The target is a LytTr DNA-binding domain-containing protein from Paenibacillus.

Target sequence: MKLLTVKMHGRTGEDSDFVLLDLINEVNAIDLWDRTKNSSSVLAFHTARGSYLALTTLSDIAKAWEQYGFTLVGKDIVINQNRVDNIKAIDNNGSVVTFVDGMHCNVKKQI

Starting nanobody (both chains numbered sequentially): QVQLQESGGGLVQAGGSLRLSCAASGNTDSIDIIGWYRQAPGKEREFVAGIARGLTNYADSVKGRFTISRDNAKNTVYLQMNSLKPEDTAVYYCAALSVDEDVRYWGQGTQVTVSS

A model of the two together, with the target as the first chain:
Amino acid sequence: MKLLTVKMHGRTGEDSDFVLLDLINEVNAIDLWDRTKNSSSVLAFHTARGSYLALTTLSDIAKAWEQYGFTLVGKDIVINQNRVDNIKAIDNNGSVVTFVDGMHCNVKKQI
Amino acid sequence: QVQLQESGGGLVQAGGSLRLSCAASGNTDSIDIIGWYRQAPGKEREFVAGIARGLTNYADSVKGRFTISRDNAKNTVYLQMNSLKPEDTAVYYCAALSVDEDVRYWGQGTQVTVSS
């Protein structure tokens, strides 16, 4: 599965800013890029190579891709379960998810 | 700010073709990705096609039948729709992502109706 994306950071204005991202094999987590109220609908795709933005909506991902290991955690983050290495609880404040490539993220819900 | 204006929708028989246009105006240099969504009655809005520079991406349901292209001189993106099916009937929306403006823009939509 490929998705047309643009780099979240480090854009040079050149073609290398744009990537056909391999969702199944590269993407660890997907969440909302929450810079403003208007950006709450913009999804961020997090990989070991960096984070990327796309036109894709949360509805495109949550239902259609659940069979490929993408699981909605809470209301606002999708985790690729096939890339999870470790999950460690943080007292009453949630969990740290570590992925097979060394990336990690905090989830506000204990899992 | 970016404004998106769709055109080219209409009624067509199955097997026919239509070409949609999306004219962008305003701060068009800020647009990173632009493309098309569609929404059929009673269904959720779904991705159709996107373009950024020389890269394109299509939904599986339209791959091989639809072609997205861009005319940078006119700030216009096209969706060539061939071999149309009744299942392609929907309101088609142009959409654009601007990372620096932290926003996704939508057009007002254009109706495409494919009769059998």

All structures and binding effects here are computed predictions, not laboratory measurements.

Q: How would L55K with D102N change the binder's engagement with the target?

A: Predicted engagement stays about the same, so the starting design remains the running best. In CDR2, Lys55 still rests on target Leu4 and Phe18, but trades leucine's contacts with Val19 and Leu20 for a hydrogen bond to the Phe18 backbone. In CDR3, Asn102 keeps target Trp33 while losing Arg35 and a hydrogen bond to Thr36.

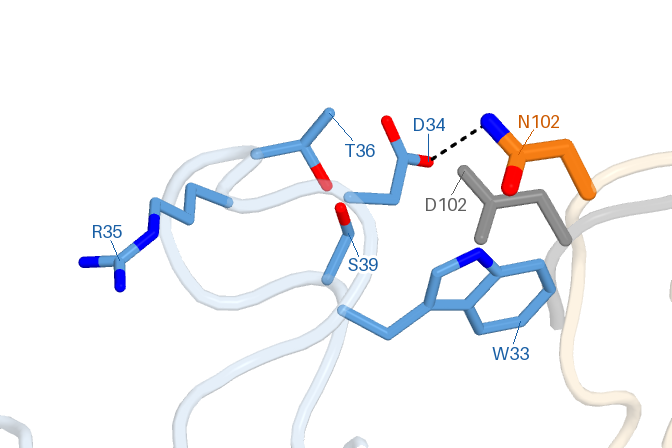
D102N near target Trp33, Arg35 and Thr36, with the old side chain gray, the new one orange and the target blue. In every panel, a dashed line is a polar contact in that particular model; a bond that most other predictions lack is treated as absent in the text.

Q: Do V103N and R104I make the binder–target association less stable?

A: No, the modelled association becomes more stable, and this variant becomes the running best. In CDR3, Arg104 hydrogen-bonds to target Ser41, Leu55 and Thr56, whereas Ile104 simply lies against Val42 and Leu55. A compact hydrocarbon may suit that greasy pair better than a long, charged side chain. Binder residue 103 stays peripheral, though its contribution cannot be separated.

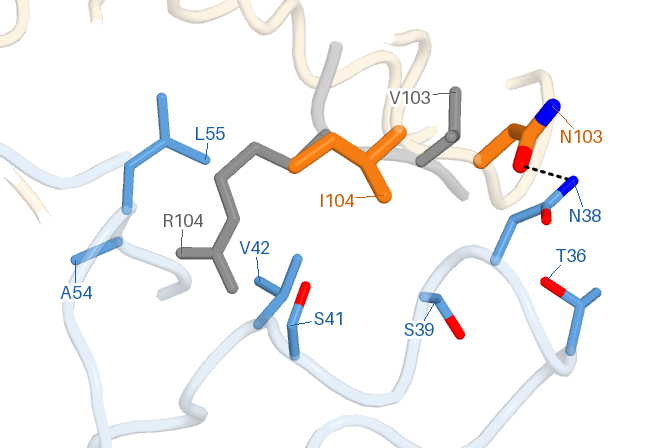
R104I and V103N near target Ser41, Val42 and Leu55.

Q: Would R53G with D102N be a step backward?

A: No, it is a predicted step forward, and both swaps carry on. Binder Asn102 now meets target Trp33, Arg35 and Ser39, hydrogen-bonding to the serine, where aspartate rested only on Thr36. In CDR2, Gly53 gives up arginine's salt bridge to target Asp15, its bond to Gly13 and its packing on Phe18. Those losses don't explain a gain, though glycine may let the loop settle differently.

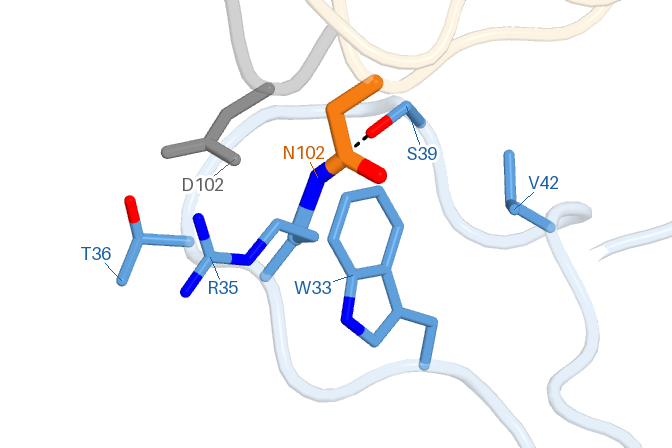
D102N near target Trp33, Arg35, Thr36 and Ser39.

Q: Would you keep the T56D, L97I variant or drop it?

A: Drop it; predicted binding suffers badly. CDR3's Leu97 sits against target Val42, Leu53, Ala54 and Leu55. Isoleucine branches closer to the backbone and misses Val42, so shape may matter as much as hydrophobicity. Binder Asp56 also brings a charge near target Leu4 and Leu20, and could share the blame.

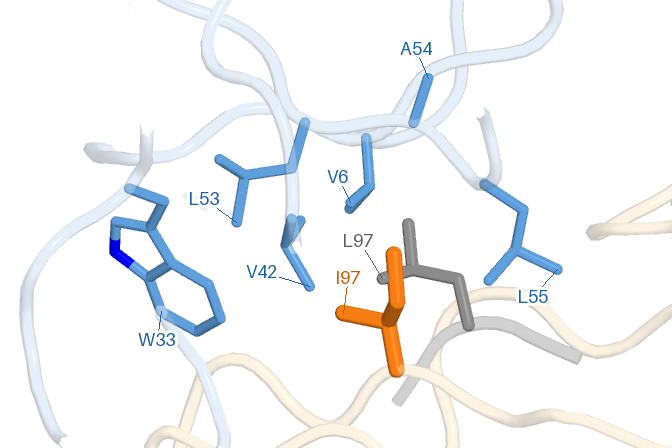
L97I near target Val42, Leu53, Ala54 and Leu55.

Q: Should the combination D32L, G50E, I51L and A95V be avoided?

A: Yes, predicted binding drops. Binder Leu32 gains packing on target Val6 and Phe18, Glu50 bonds to the backbone of target Leu4, and Leu51 stays marginal. However, Val95 loosens alanine's contact with target Leu55, while binder Ile33 and Tyr37 lose packing on Leu4 and Leu55, respectively. The added bulk may unseat existing contacts.

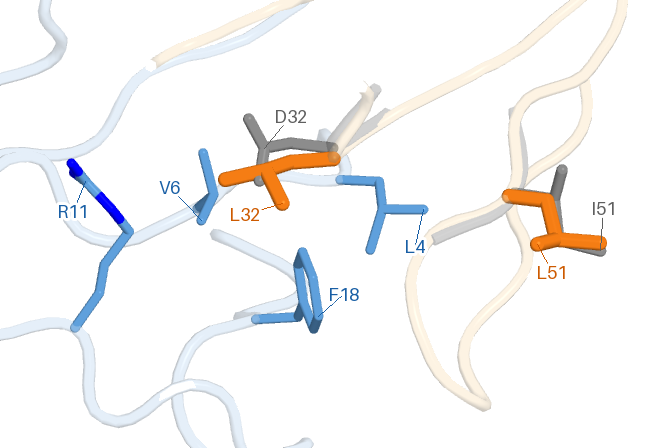
D32L and I51L near target Leu4, Val6 and Phe18.

Q: What do N102G and N103R do to engagement?

A: They leave computed engagement about level, and neither is kept. Binder Gly102 gives up the packing around target Trp33 and the bond to Ser39, while residue 103 only grazes target Val42 either way. New contacts elsewhere, including binder Val99 on target Val6, may compensate.

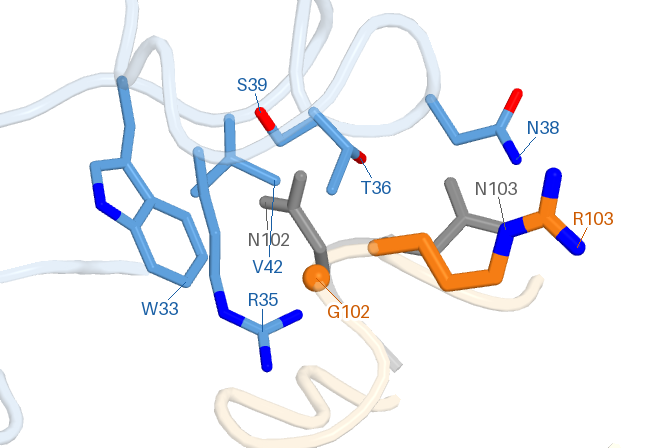
N102G and N103R near target Trp33, Ser39 and Val42.

Q: Do A52L and A96M make the association less stable?

A: Yes, the prediction is far worse, with no dependable binding arrangement. CDR2's Ala52 fits against target Leu4 and Phe18, and CDR3's Ala96 just brushes target Leu55. Both replacements are much larger, so crowding at either site is plausible.

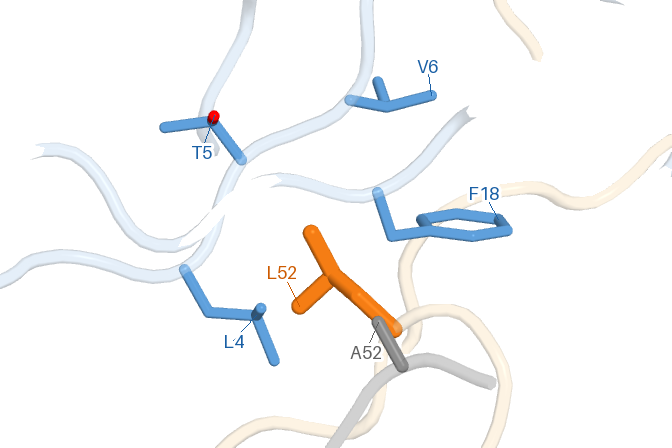
A52L near target Leu4 and Phe18.

Q: Would A52G, L55K, N57T and D100E together set the binder back?

A: No, predicted binding improves, making this the running best. Binder Lys55 lets go of target Val19 and Leu20 but keeps Leu4 and Phe18, and bonds to the backbones of Asp15 and Phe18. Lysine can offer both a greasy stem and a hydrogen-bonding tip.

Binder Thr57 retains a bond to the target's Lys2 backbone and shifts from Leu20 to Leu4. Gly52 touches the target less than alanine did, and Glu100 loses the salt bridge to target Arg11. L55K was already part of a neutral variant, so the gain may depend on the combination.

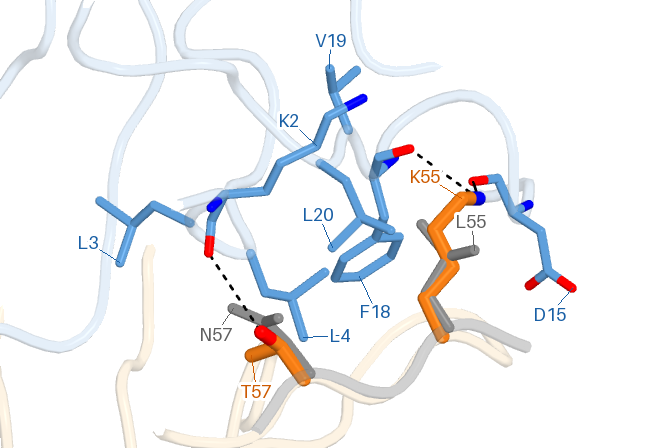
L55K and N57T near target Lys2, Leu4, Asp15 and Phe18.

Q: Is a variant with D32Q, I51V, A95Y and A96T one to keep or drop?

A: Drop it; the prediction is far worse and yields no reliable complex. In the running best, binder Asp32 rests on target Phe18, Ala95 rests on target Leu55, and Ile51 and Ala96 hardly reach the target. Tyrosine may be too big for alanine's place, though no swap is isolated.

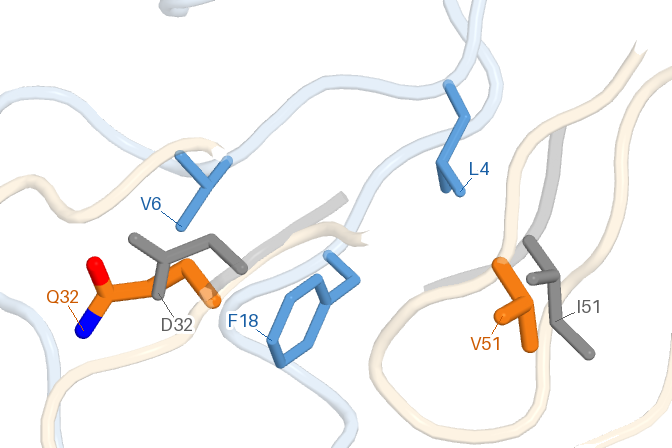
D32Q and I51V near target Leu4, Val6 and Phe18.

Q: Should G52N, G53K, T56L and N102G together be avoided?

A: Yes, predicted binding falls sharply, and the binder finds no convincing placement. N102G was tolerated in an earlier variant, which points toward CDR2. There, Gly52 and Gly53 skim target Phe18, and Thr56 skims target Leu20. Larger side chains may crowd this surface or change the loop's shape.

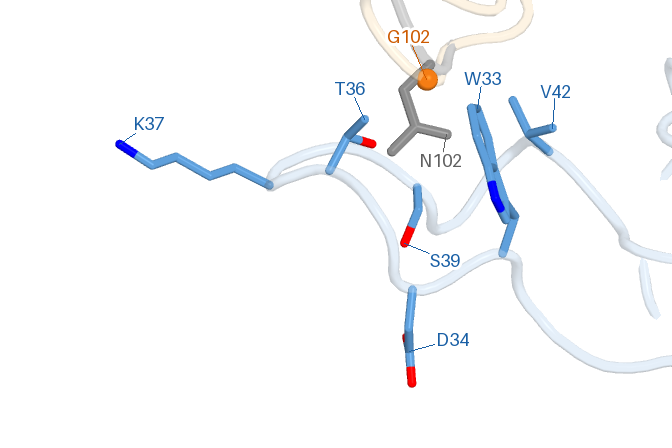
N102G near target Trp33 and Ser39.

Q: How would T57Q, L97H, N103Q and I104Q change engagement?

A: They greatly weaken it in the model. Binder Gln57 adds a bond to the target's Leu4 backbone, and Gln103 stays peripheral. But His97 loses target Val42, Gln104 trades target Thr56 for Ser40, and framework Arg45 loses its salt bridge to target Asp60. Polar groups probably make poor partners for the greasy patch around target Leu55.

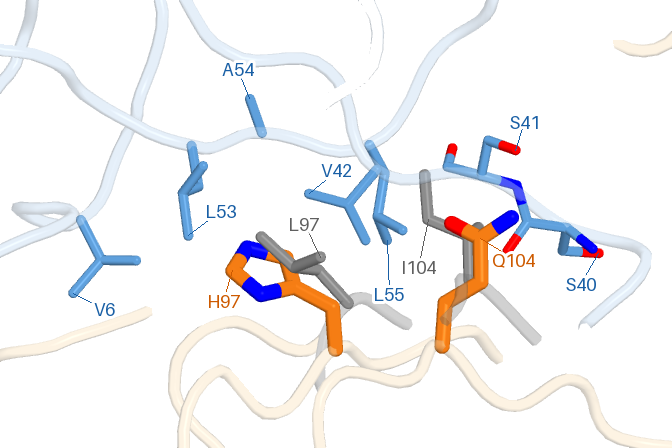
L97H and I104Q near target Val42, Leu53 and Leu55.

Q: Do I33L, A95W, V99N and N103M make the association less stable?

A: Yes, much less so by prediction, with no trustworthy complex. In the running best, CDR1's Ile33 spans target Leu4, Thr5, Phe18 and Leu55, CDR3's Val99 meets target Trp33 and Leu53, and Asn103 is marginal. The variant reshapes one hydrophobic contact, makes another polar and puts a large ring beside target Leu55. Any of these could be responsible.

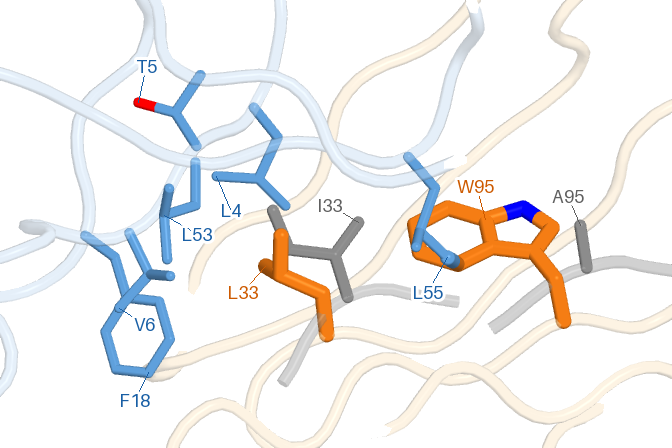
I33L and A95W near target Leu4, Phe18 and Leu55.

Q: Would G35W, A95Q, N103H and I104K be a step backward?

A: Yes, a large one in the prediction, which finds no clear way to seat the binder. Binder Gly35, Ala95 and Ile104 all border target Leu55, while Asn103 lies at the edge. Added bulk or polarity may spoil that close fit. Charge at 104 is unlikely to be the whole story, since the starting design docks with arginine there.

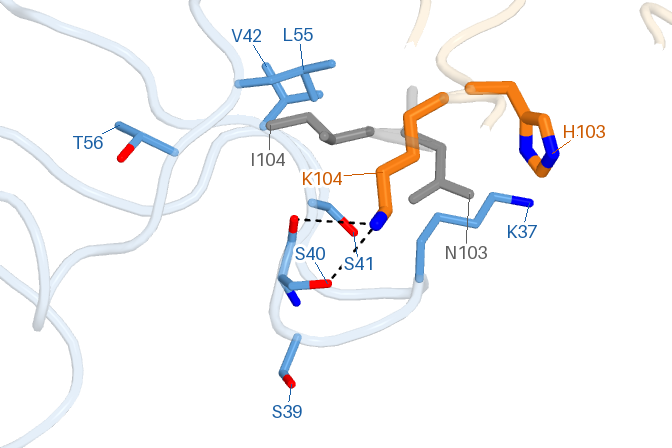
I104K and N103H near target Ser41, Leu55 and Thr56.

Q: Would you keep or drop G52L with L97M?

A: Drop it; computed binding is far worse, without a credible arrangement. Both variants with leucine at binder position 52 lose their placement, suggesting little room beside target Leu4 and Phe18. Methionine at 97 is still hydrophobic, but may not reproduce leucine's fit against target Val42, Leu53, Ala54 and Leu55.

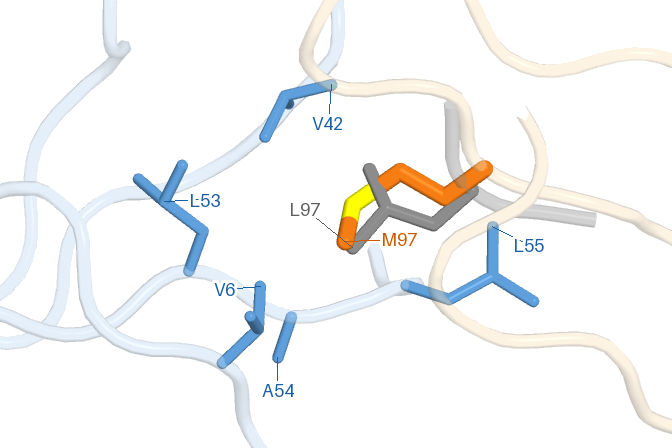
L97M near target Val42, Leu53, Ala54 and Leu55.

Q: Should I34D with N103R be avoided?

A: Yes, expected binding drops. Neither position makes much contact before or after, yet framework Glu44 and Arg45 lose their salt bridges to target Lys63 and Asp60. Local contacts don't explain this. N103R appeared in a neutral variant, so suspicion falls on Asp34, whose charge could disturb the nanobody's own packing.

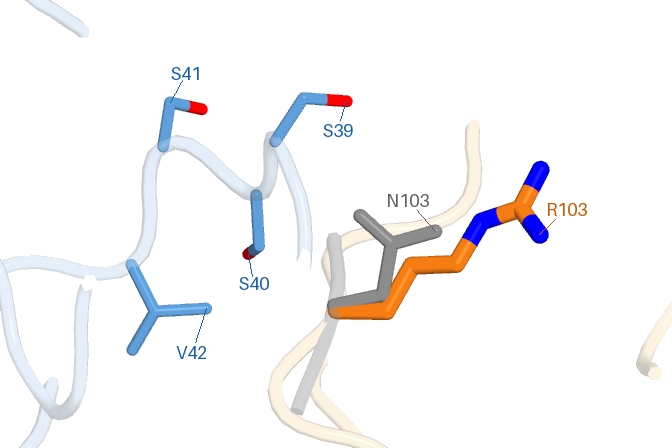
N103R near target Ser39, Ser41 and Val42.

Q: How would D32Y, T57W, N102R and N103D affect engagement?

A: Predicted engagement weakens. Binder Tyr32 adds contacts with target Val6 and Arg11, Arg102 swaps a bond to target Ser39 for a salt bridge to Asp34, and Asp103 stays marginal. Meanwhile, Trp57 loses threonine's bond to the target's Lys2 backbone and its packing on Leu4, and the framework bridge to target Asp60 disappears. The losses apparently outweigh the gains.

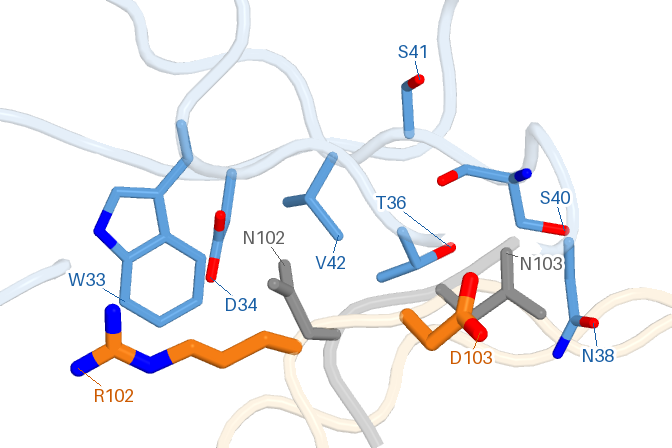
N102R and N103D near target Trp33, Asp34 and Ser41.

Q: Do I33Y and G54N make the association less stable?

A: Yes, far less stable in the model, and the binder shifts position. Binder Tyr33 bonds to the target's Leu4 backbone but loses Phe18, and Asn54 gains a backbone bond to target Asp15. Framework Tyr37 loses its bond to the target's Leu55 backbone, and Glu44 its bridge to Lys63. The larger ring may push the binder out of place.

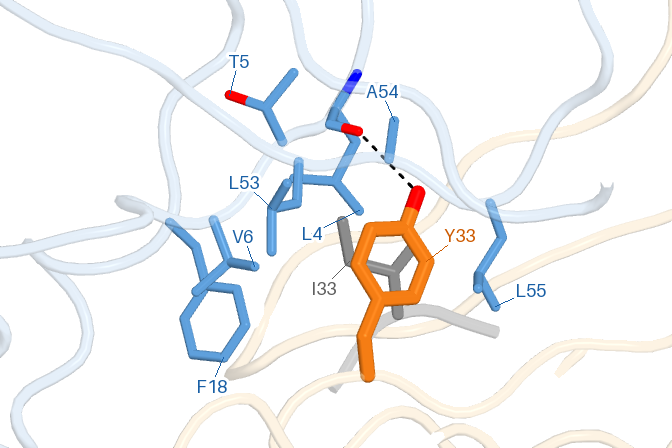
I33Y near target Leu4, Thr5, Phe18 and Leu55.

The overall best carries A52G, R53G, L55K, N57T, D100E, D102N, V103N and R104I. It is predicted to bind far better than the start, with a confidently modelled interface.

Final sequence: QVQLQESGGGLVQAGGSLRLSCAASGNTDSIDIIGWYRQAPGKEREFVAGIGGGKTTYADSVKGRFTISRDNAKNTVYLQMNSLKPEDTAVYYCAALSVEENNIYWGQGTQVTVSS

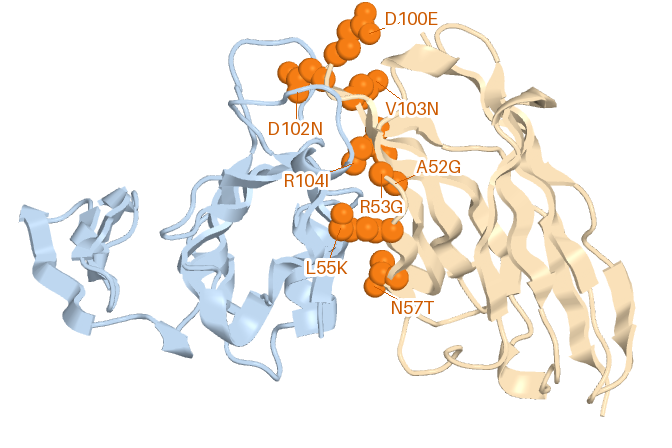
The final complex, with the target pale blue, the binder pale orange and side chains that differ from the start as orange spheres.

Because swaps always come in groups, preferences at single positions are inferences. The predictions favor close-fitting hydrophobic side chains on the target's two greasy patches: binder Ile33 against Leu4 and Phe18, and binder Ala95, Leu97, Val99 and Ile104 around Leu53 and Leu55. They also favor a compact CDR2, with glycines at 52 and 53, and Lys55 and Thr57 combining packing with bonds to the target backbone.

In the framework, the favored design has Tyr37 hydrogen-bonding to target Leu55 and Thr56, with Glu44 and Arg45 pairing with target Lys63 and Asp60. Binder positions 102 and 103 look more forgiving. The predictions argue against bulk at binder positions 52 and 95, replacing Ile33 or Leu97, and adding peripheral contacts at the cost of the central fit.